The starting design was an antibody Fv set against the antibiotic biosynthesis monooxygenase of a Novosphingobium species, across a surface of helix and strand. Nothing was assayed: all structures and effects on binding are computed predictions. Numbering is sequential along each chain.

Target: MAEKENWGLLGRMVAKPGKRDELIAALQESSRDVPGKLVYLIQLEQDDPDAFWINEVWADKASYDACLTMPQVGRGMEAIQSLVAGMEHRTETVPLGDFD

Starting design: VH: QVQLQESGPGLVEPSGTLSLTCAVSGGPDFAFIIDTWVRQTPGTGLEWIGEIGFLNFPNYNPSLKSRVTISVDKSKNQFSLKLSSVIAADTAAYYCARGKLSNEAMEYWGQGTLVTVSS VL: DIQMTQSPSSLSASVGDRVSITCRASQNIRNYLNWYQQKPGKAPKLLINAANTLQSGVPSRVSGSGSGTDFTLTISSLQSEDFATYYCQQNKNNSSTFGQGTKVEIK

Modelled complex:
């Protein structure tokens, strides 16, 4: 019997100057209704107006991998890439807690 | 079928810059790819140099990161390696590879190219 | 930095033998472990990803097992085409490392 463990992903994104809100909107649209995504938490940095953190929790790694094949995720990625200035600290995590 | 081919000078002078390009052709497009450089010597086996993938942000082997740059030319479906300040120990066969972000494995490989750092 | 240690460094076996190659990670890498085969003069070939997922075209006599820190590649009935060097590779997080390799020689 395979035991399923939640899988997490944490990272910091820096938008191009003045583009943080637009980048966040694009990310939220491309990730709408993705199966297996349990948490999609965006936290804005208080001191850098272009930076924010994304903390994701997934049902398992396989659910994350499957989302990468969804057409809506692919369609949004070119627009997202045009708004990003940097991405830092991308780290796979083991989420603890109850995420239903 | 996806095909990868390395190209670049096979001989580099000490202190110079090793510069290679990988051209990718054929096969279905993947929405999310990872492009990788690996090197190998008879004595040291395979060594991961670095990759470039999600949103074109690279990751490098910590032992090499001060000297390595990997970049992408999306219009030509090519990615490149530059390794600066080369020494004799950088003599190796250099491979490029492509995989999917989903499994992060190197599914497709070039044939490899030998680069010699002359002494 | 995650170090990968393979054992043995080499082995000799006959056609039909069951052989096993182990790979140990210096820290927990869950199932983020791939296996490659490399024949002389050729690029490596991916055999297994995610510890136990067999790639298309790889014969069923090849299998992978393990999780966490200890992983095994098994060839249940060695064939002459299995003479090669085998490498494990961890791909957890933002970095990757290979094991030092295991050379399989046919007696």

VH F32, L55 and L101 rested on the target's helical residues, among them L68, M77 and Q81, while VH F54 and F57 covered the stretch from V84 to M87. Hydrogen bonds joined VH S102 to target K61, VH K74 to Q81, VL Y32 to W7 and E92, and VL N94 to the R90 backbone. VL R30 formed a salt bridge with target E5.

The first mutant altered the binder by VH N56F and VL N31S, and its predicted grip stayed about the same. In CDR-H2, the phenylalanine packed against target Q81, which the asparagine had only grazed, while VL position 31 made no lasting contact in either form. The added packing brought no evident benefit, and the starting design remained the incumbent, the best so far.

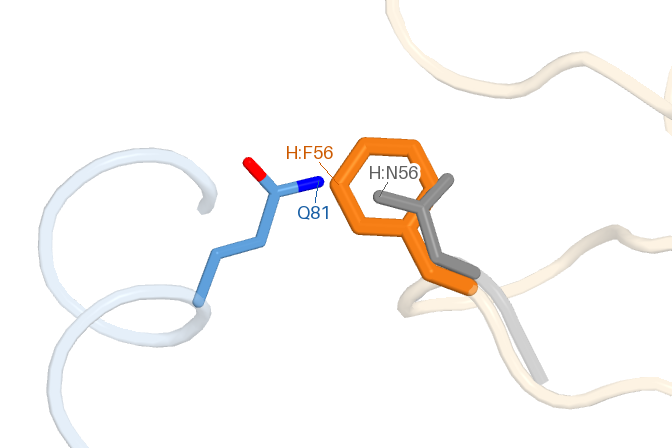
VH N56F beside target Q81, with the old side chain in gray, the new in orange and the target's residues in blue. Only one of the repeated predictions is pictured each time, with dashes for its possible hydrogen bonds; the description keeps to bonds found in a majority of the models.

VH A31L, L55F and E104D together amounted to a predicted upgrade. The pose shifted. In CDR-H1, L31 reached target G74 and M77, whereas alanine had just brushed L68. In CDR-H2, F55 traded target M77 and Q81 for the hydrophobic M13, I80, V84 and M87. The shorter D104 in CDR-H3 no longer lay near the like charge of target E92. Fuller burial and less repulsion may both have helped, though no substitution was isolated. This mutant became the incumbent.

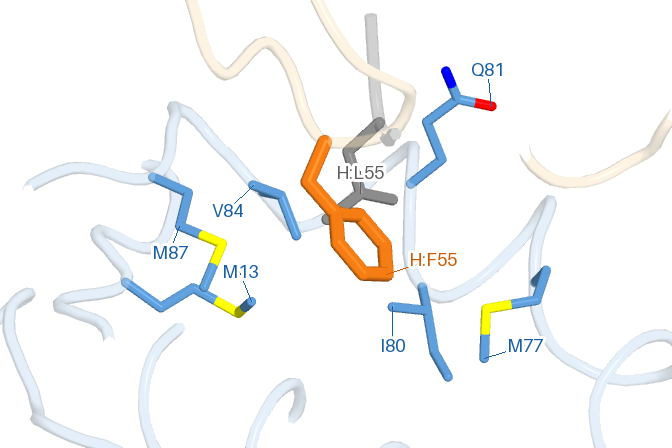
VH L55F with target M13, M77, I80, Q81, V84 and M87.

Carrying VH F55L with VL R30P and N93S, the binder was predicted to bind far worse than the incumbent. No reliable pose emerged. VH F55 had occupied the hydrophobic patch, whereas VL R30 had only skimmed target V94 and VL N93 had made no lasting contact. Lost packing or a distorted VL loop could have been responsible.

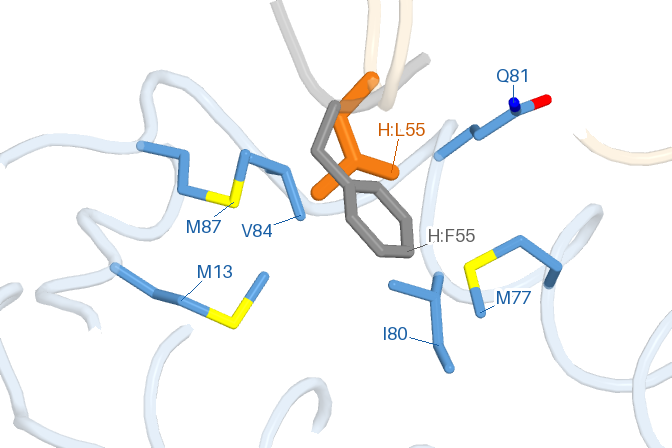
VH F55L with target M13, M77, I80, Q81, V84 and M87.

Checked in silico, VH S102N with VL N93E looked like a large downgrade, again without a dependable pose. In CDR-H3, S102 had made a backbone hydrogen bond to target K61 and packed against D65, where a larger side chain may not fit. However, both mutants that changed VL N93 lost their pose, so that residue may have helped to shape CDR-L3.

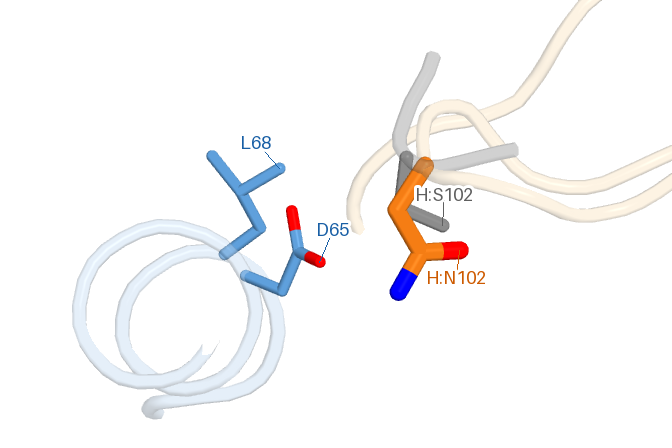
VH S102N with target D65 and L68.

When VH F32L, F54V and P58V were introduced, the modelled complex was weaker. F32 had spanned target L68, V73 and M77, but leucine reached only L68. V54 gave up packing on target M77 and Q81 and a backbone hydrogen bond to Q81, while V58 merely grazed M87. Thinner coverage of the helical surface probably outweighed the gains, which included a restored salt bridge from VL R30 to target E5.

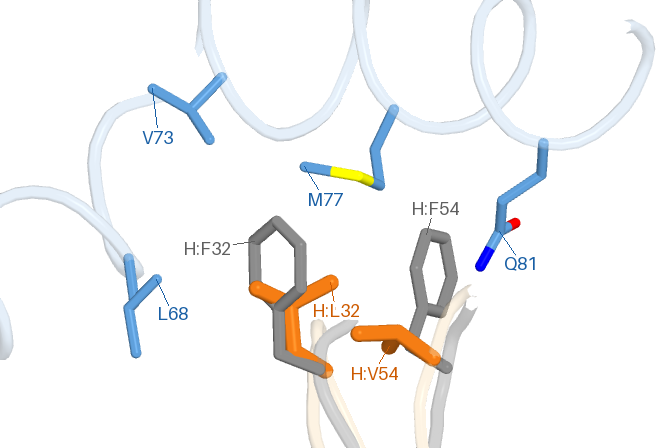
VH F32L and F54V with target L68, V73, M77 and Q81.

With VH F54E and N56T, predicted binding improved. E54 kept the packing on target M77 but let go of Q81, against which VH F55 now lay. T56 packed on target M87, where asparagine had only skimmed the strand, and VH F57 gained V14 and A85. Threonine is branched and favors an extended backbone, which may have helped CDR-H2 settle along the strand. Both substitutions passed into the new incumbent.

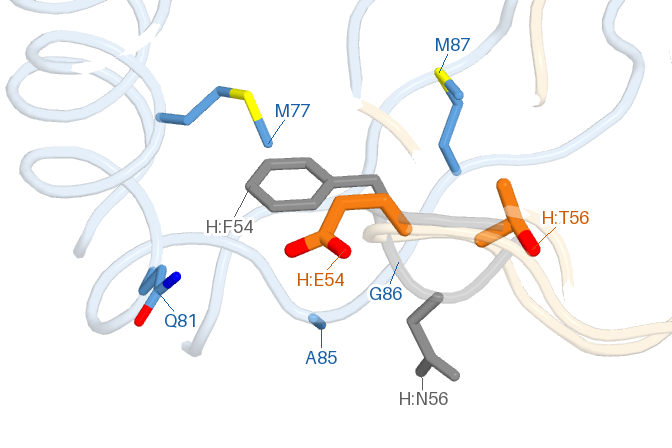
VH F54E and N56T with target M77, Q81, A85, G86 and M87.

The binder was next altered by the reversion VH T56N, and its predicted grip loosened greatly. The asparagine left target M87 and barely reached Q81. VH L31 and E54 also lost target M77, and VH F57 lost V14. This single change suggested that threonine supported the seating of its neighbors, and that E54 without it was not enough.

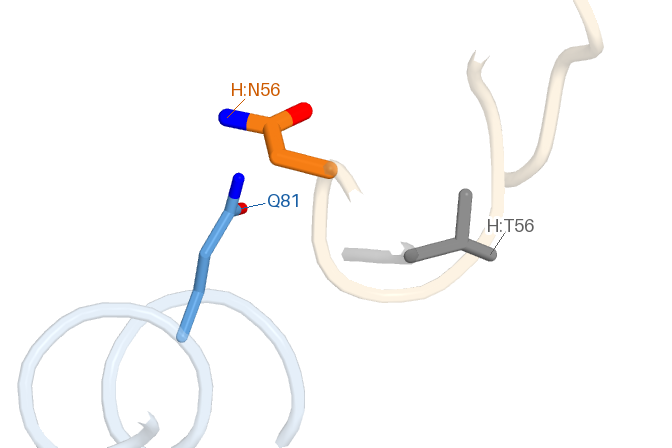
VH T56N near target Q81, with the old binder laid onto the new pose.

VH F57Y represented a large downgrade in predicted binding. The tyrosine kept the backbone-to-backbone hydrogen bond with target M87 and the packing on G86 and E88, but lost the packing on V14, A85 and M87. Its hydroxyl was probably ill suited to this largely nonpolar site.

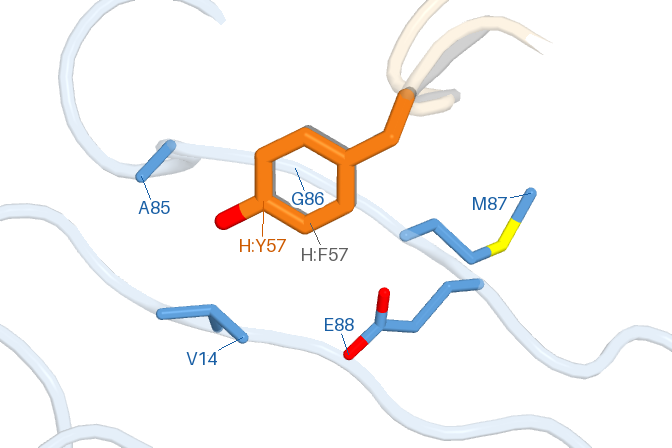
VH F57Y with target V14, A85, G86, M87 and E88.

Carrying both VH F55L and F57Y, the binder was expected to bind worse than the incumbent, though by less than with F57Y alone. Both positions retained their target partners and backbone hydrogen bonds, and VH E54 gained a hydrogen bond to target Q81, so the contacts did not explain the decline. Leucine may have left room for the tyrosine to seat, without removing the cost of its hydroxyl.

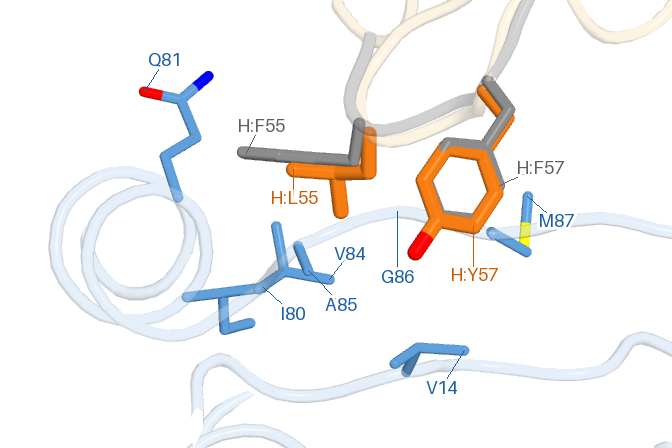
VH F55L and F57Y with target V14, I80, Q81 and V84 to M87.

In silico, VH L31P looked like an upgrade. Leucine had packed on target M77, and proline kept that contact while adding L68. Its compact nonpolar ring apparently suited the helical surface and may also have stiffened CDR-H1. The mutant became the incumbent.

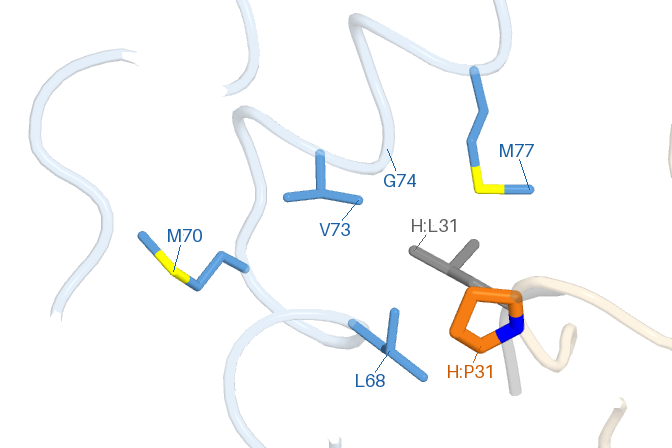
VH L31P with target L68, M70, V73, G74 and M77.

When VH E107D, VL N52S and VL S95T were introduced, the predicted complex was about as tight as before. None of these positions, in CDR-H3, CDR-L2 and CDR-L3 respectively, touched the target consistently before or after. The mild substitutions were not retained.

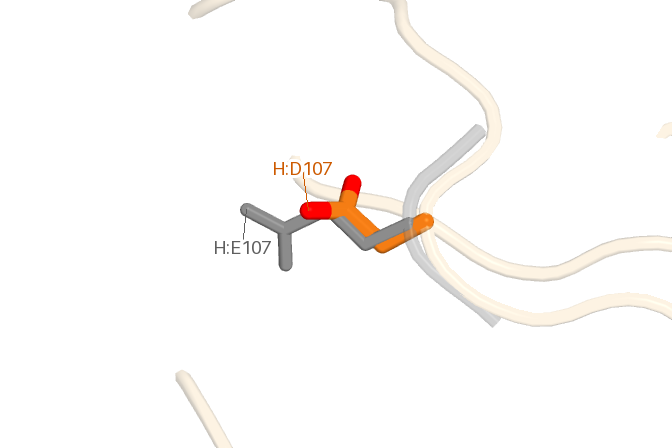
VH E107D, with no target residue close enough to be drawn.

With VH F55M and F57M, predicted binding suffered severely, and the binder could not be placed with confidence. F55 had covered target M77, I80, Q81 and V84, and F57 had covered V14 and A85 to E88, each also pairing with the M87 backbone. Methionine is hydrophobic but flexible, and the two together probably could not reproduce the broad, rigid faces of the rings.

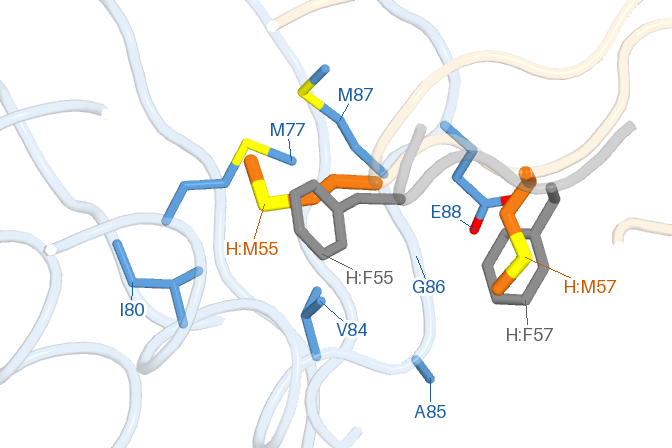
VH F55M and F57M with target M77, I80 and V84 to E88.

Altering the binder by VH T56N and L101E greatly loosened its predicted grip and left no credible pose. T56 had packed on target M87, and L101, in CDR-H3, on R90. A glutamate might in principle pair with that arginine, but no rescue appeared. Since T56N had already been very costly alone, the effect of L101E remained uncertain.

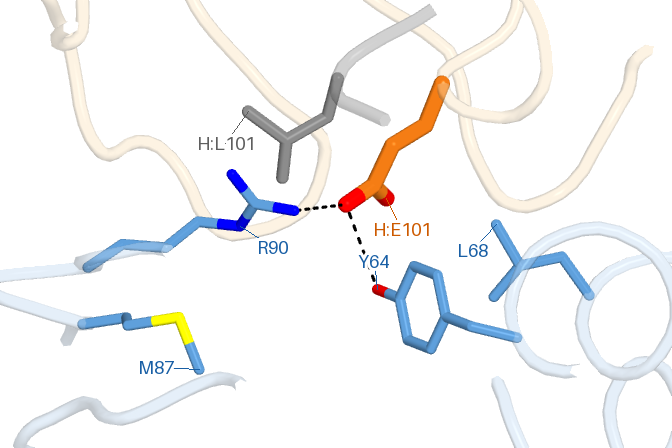
VH L101E with target Y64, L68, M87 and R90.

VH F57L with L101Q amounted to a steep predicted downgrade, also with no trustworthy pose. Leucine offered less surface to the target strand that F57 had covered, and glutamine put a polar group where L101 had leaned on target R90. Either could have contributed, although the result agreed with the other replacements of F57.

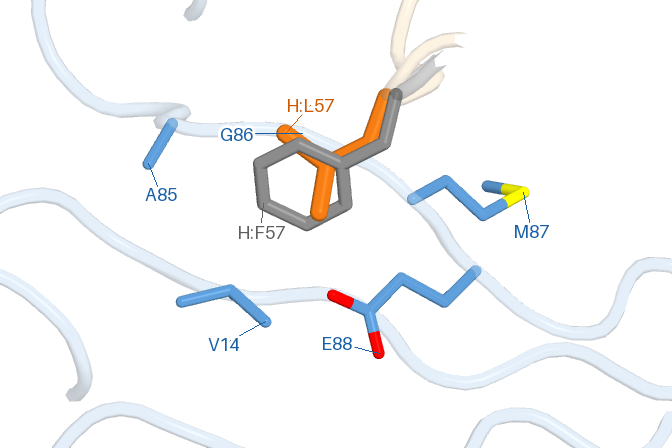
VH F57L with target V14, A85, G86, M87 and E88.

Carrying VH P58K, the binder was predicted to bind far worse than the incumbent. Neither residue made lasting contact with the target, yet the neighbors rearranged: VH T56 lost target M87 and VH F57 lost V14 and A85. VH F55 gained target M13 and M87, and VH E54 a hydrogen bond to Q81, without making up the loss. The proline probably held CDR-H2 in shape, consistent with the decline of the earlier mutant containing P58V.

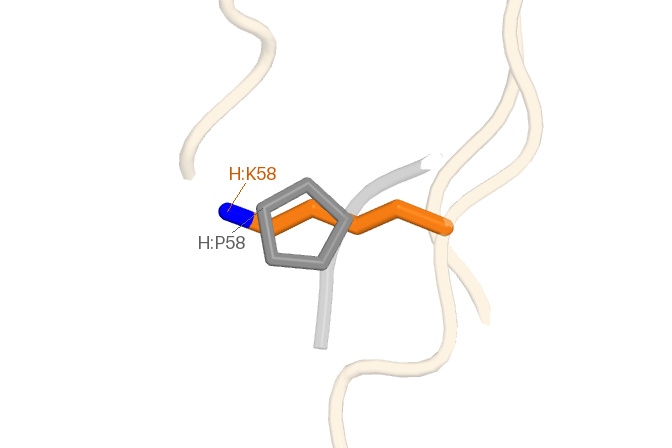
VH P58K, with no target residue near enough to be shown.

Checked in silico again, now in the P31 background, VH T56N looked like a large downgrade. The asparagine made no steady contact in place of the packing on target M87. VH F57 lost target V14 and A85, and VH P31 lost L68. New contacts from VH E54 to target Q81 and VH L101 to L68 did not compensate, reinforcing the inference that threonine organized the loop.

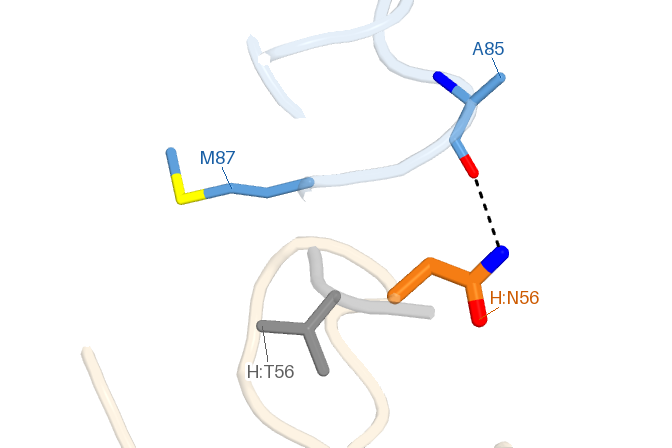
VH T56N with target A85 and M87.

The best design overall was therefore the mutant that introduced P31. It differed from the start by VH A31P, F54E, L55F, N56T and E104D, with VL unchanged, and was predicted to bind far better, through a confidently modelled interface.

Final design: VH: QVQLQESGPGLVEPSGTLSLTCAVSGGPDFPFIIDTWVRQTPGTGLEWIGEIGEFTFPNYNPSLKSRVTISVDKSKNQFSLKLSSVIAADTAAYYCARGKLSNDAMEYWGQGTLVTVSS VL: DIQMTQSPSSLSASVGDRVSITCRASQNIRNYLNWYQQKPGKAPKLLINAANTLQSGVPSRVSGSGSGTDFTLTISSLQSEDFATYYCQQNKNNSSTFGQGTKVEIK

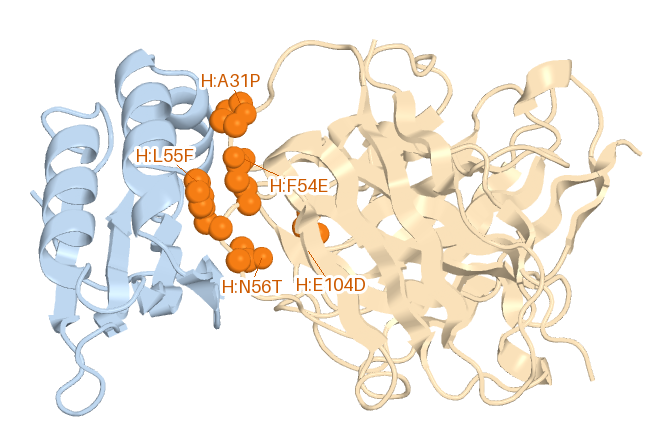
The whole final complex, with the target in pale blue, the binder in pale orange and the side chains that differ from the start as orange spheres.

The predictions favored a binder that covered the target's hydrophobic helical surface and paired its backbone with the strand at M87. CDR-H2 appeared central, with VH F55 against target M77, I80, Q81 and V84, a threonine at VH 56 against M87, and a phenylalanine at VH 57 across V14 and A85 to E88, backed by proline at VH 58. In CDR-H1, the compact P31 and aromatic F32 covered target L68, V73 and M77 between them. VH position 54 did not require a ring when T56 was present. Contacts from VH L101 and VL N94 to target R90, VH S102 to K61 and VL Y32 to E92 completed the interface, though none was tested alone.

The clearest things to avoid were asparagine at VH 56, tyrosine at VH 57 and lysine in place of VH P58. On weaker evidence from combined substitutions, the predictions also disfavored nonaromatic residues at VH 32, 55 and 57, polar residues at VH 101, a larger residue at VH 102, changes to VL N93, and an acidic side chain close to target E92.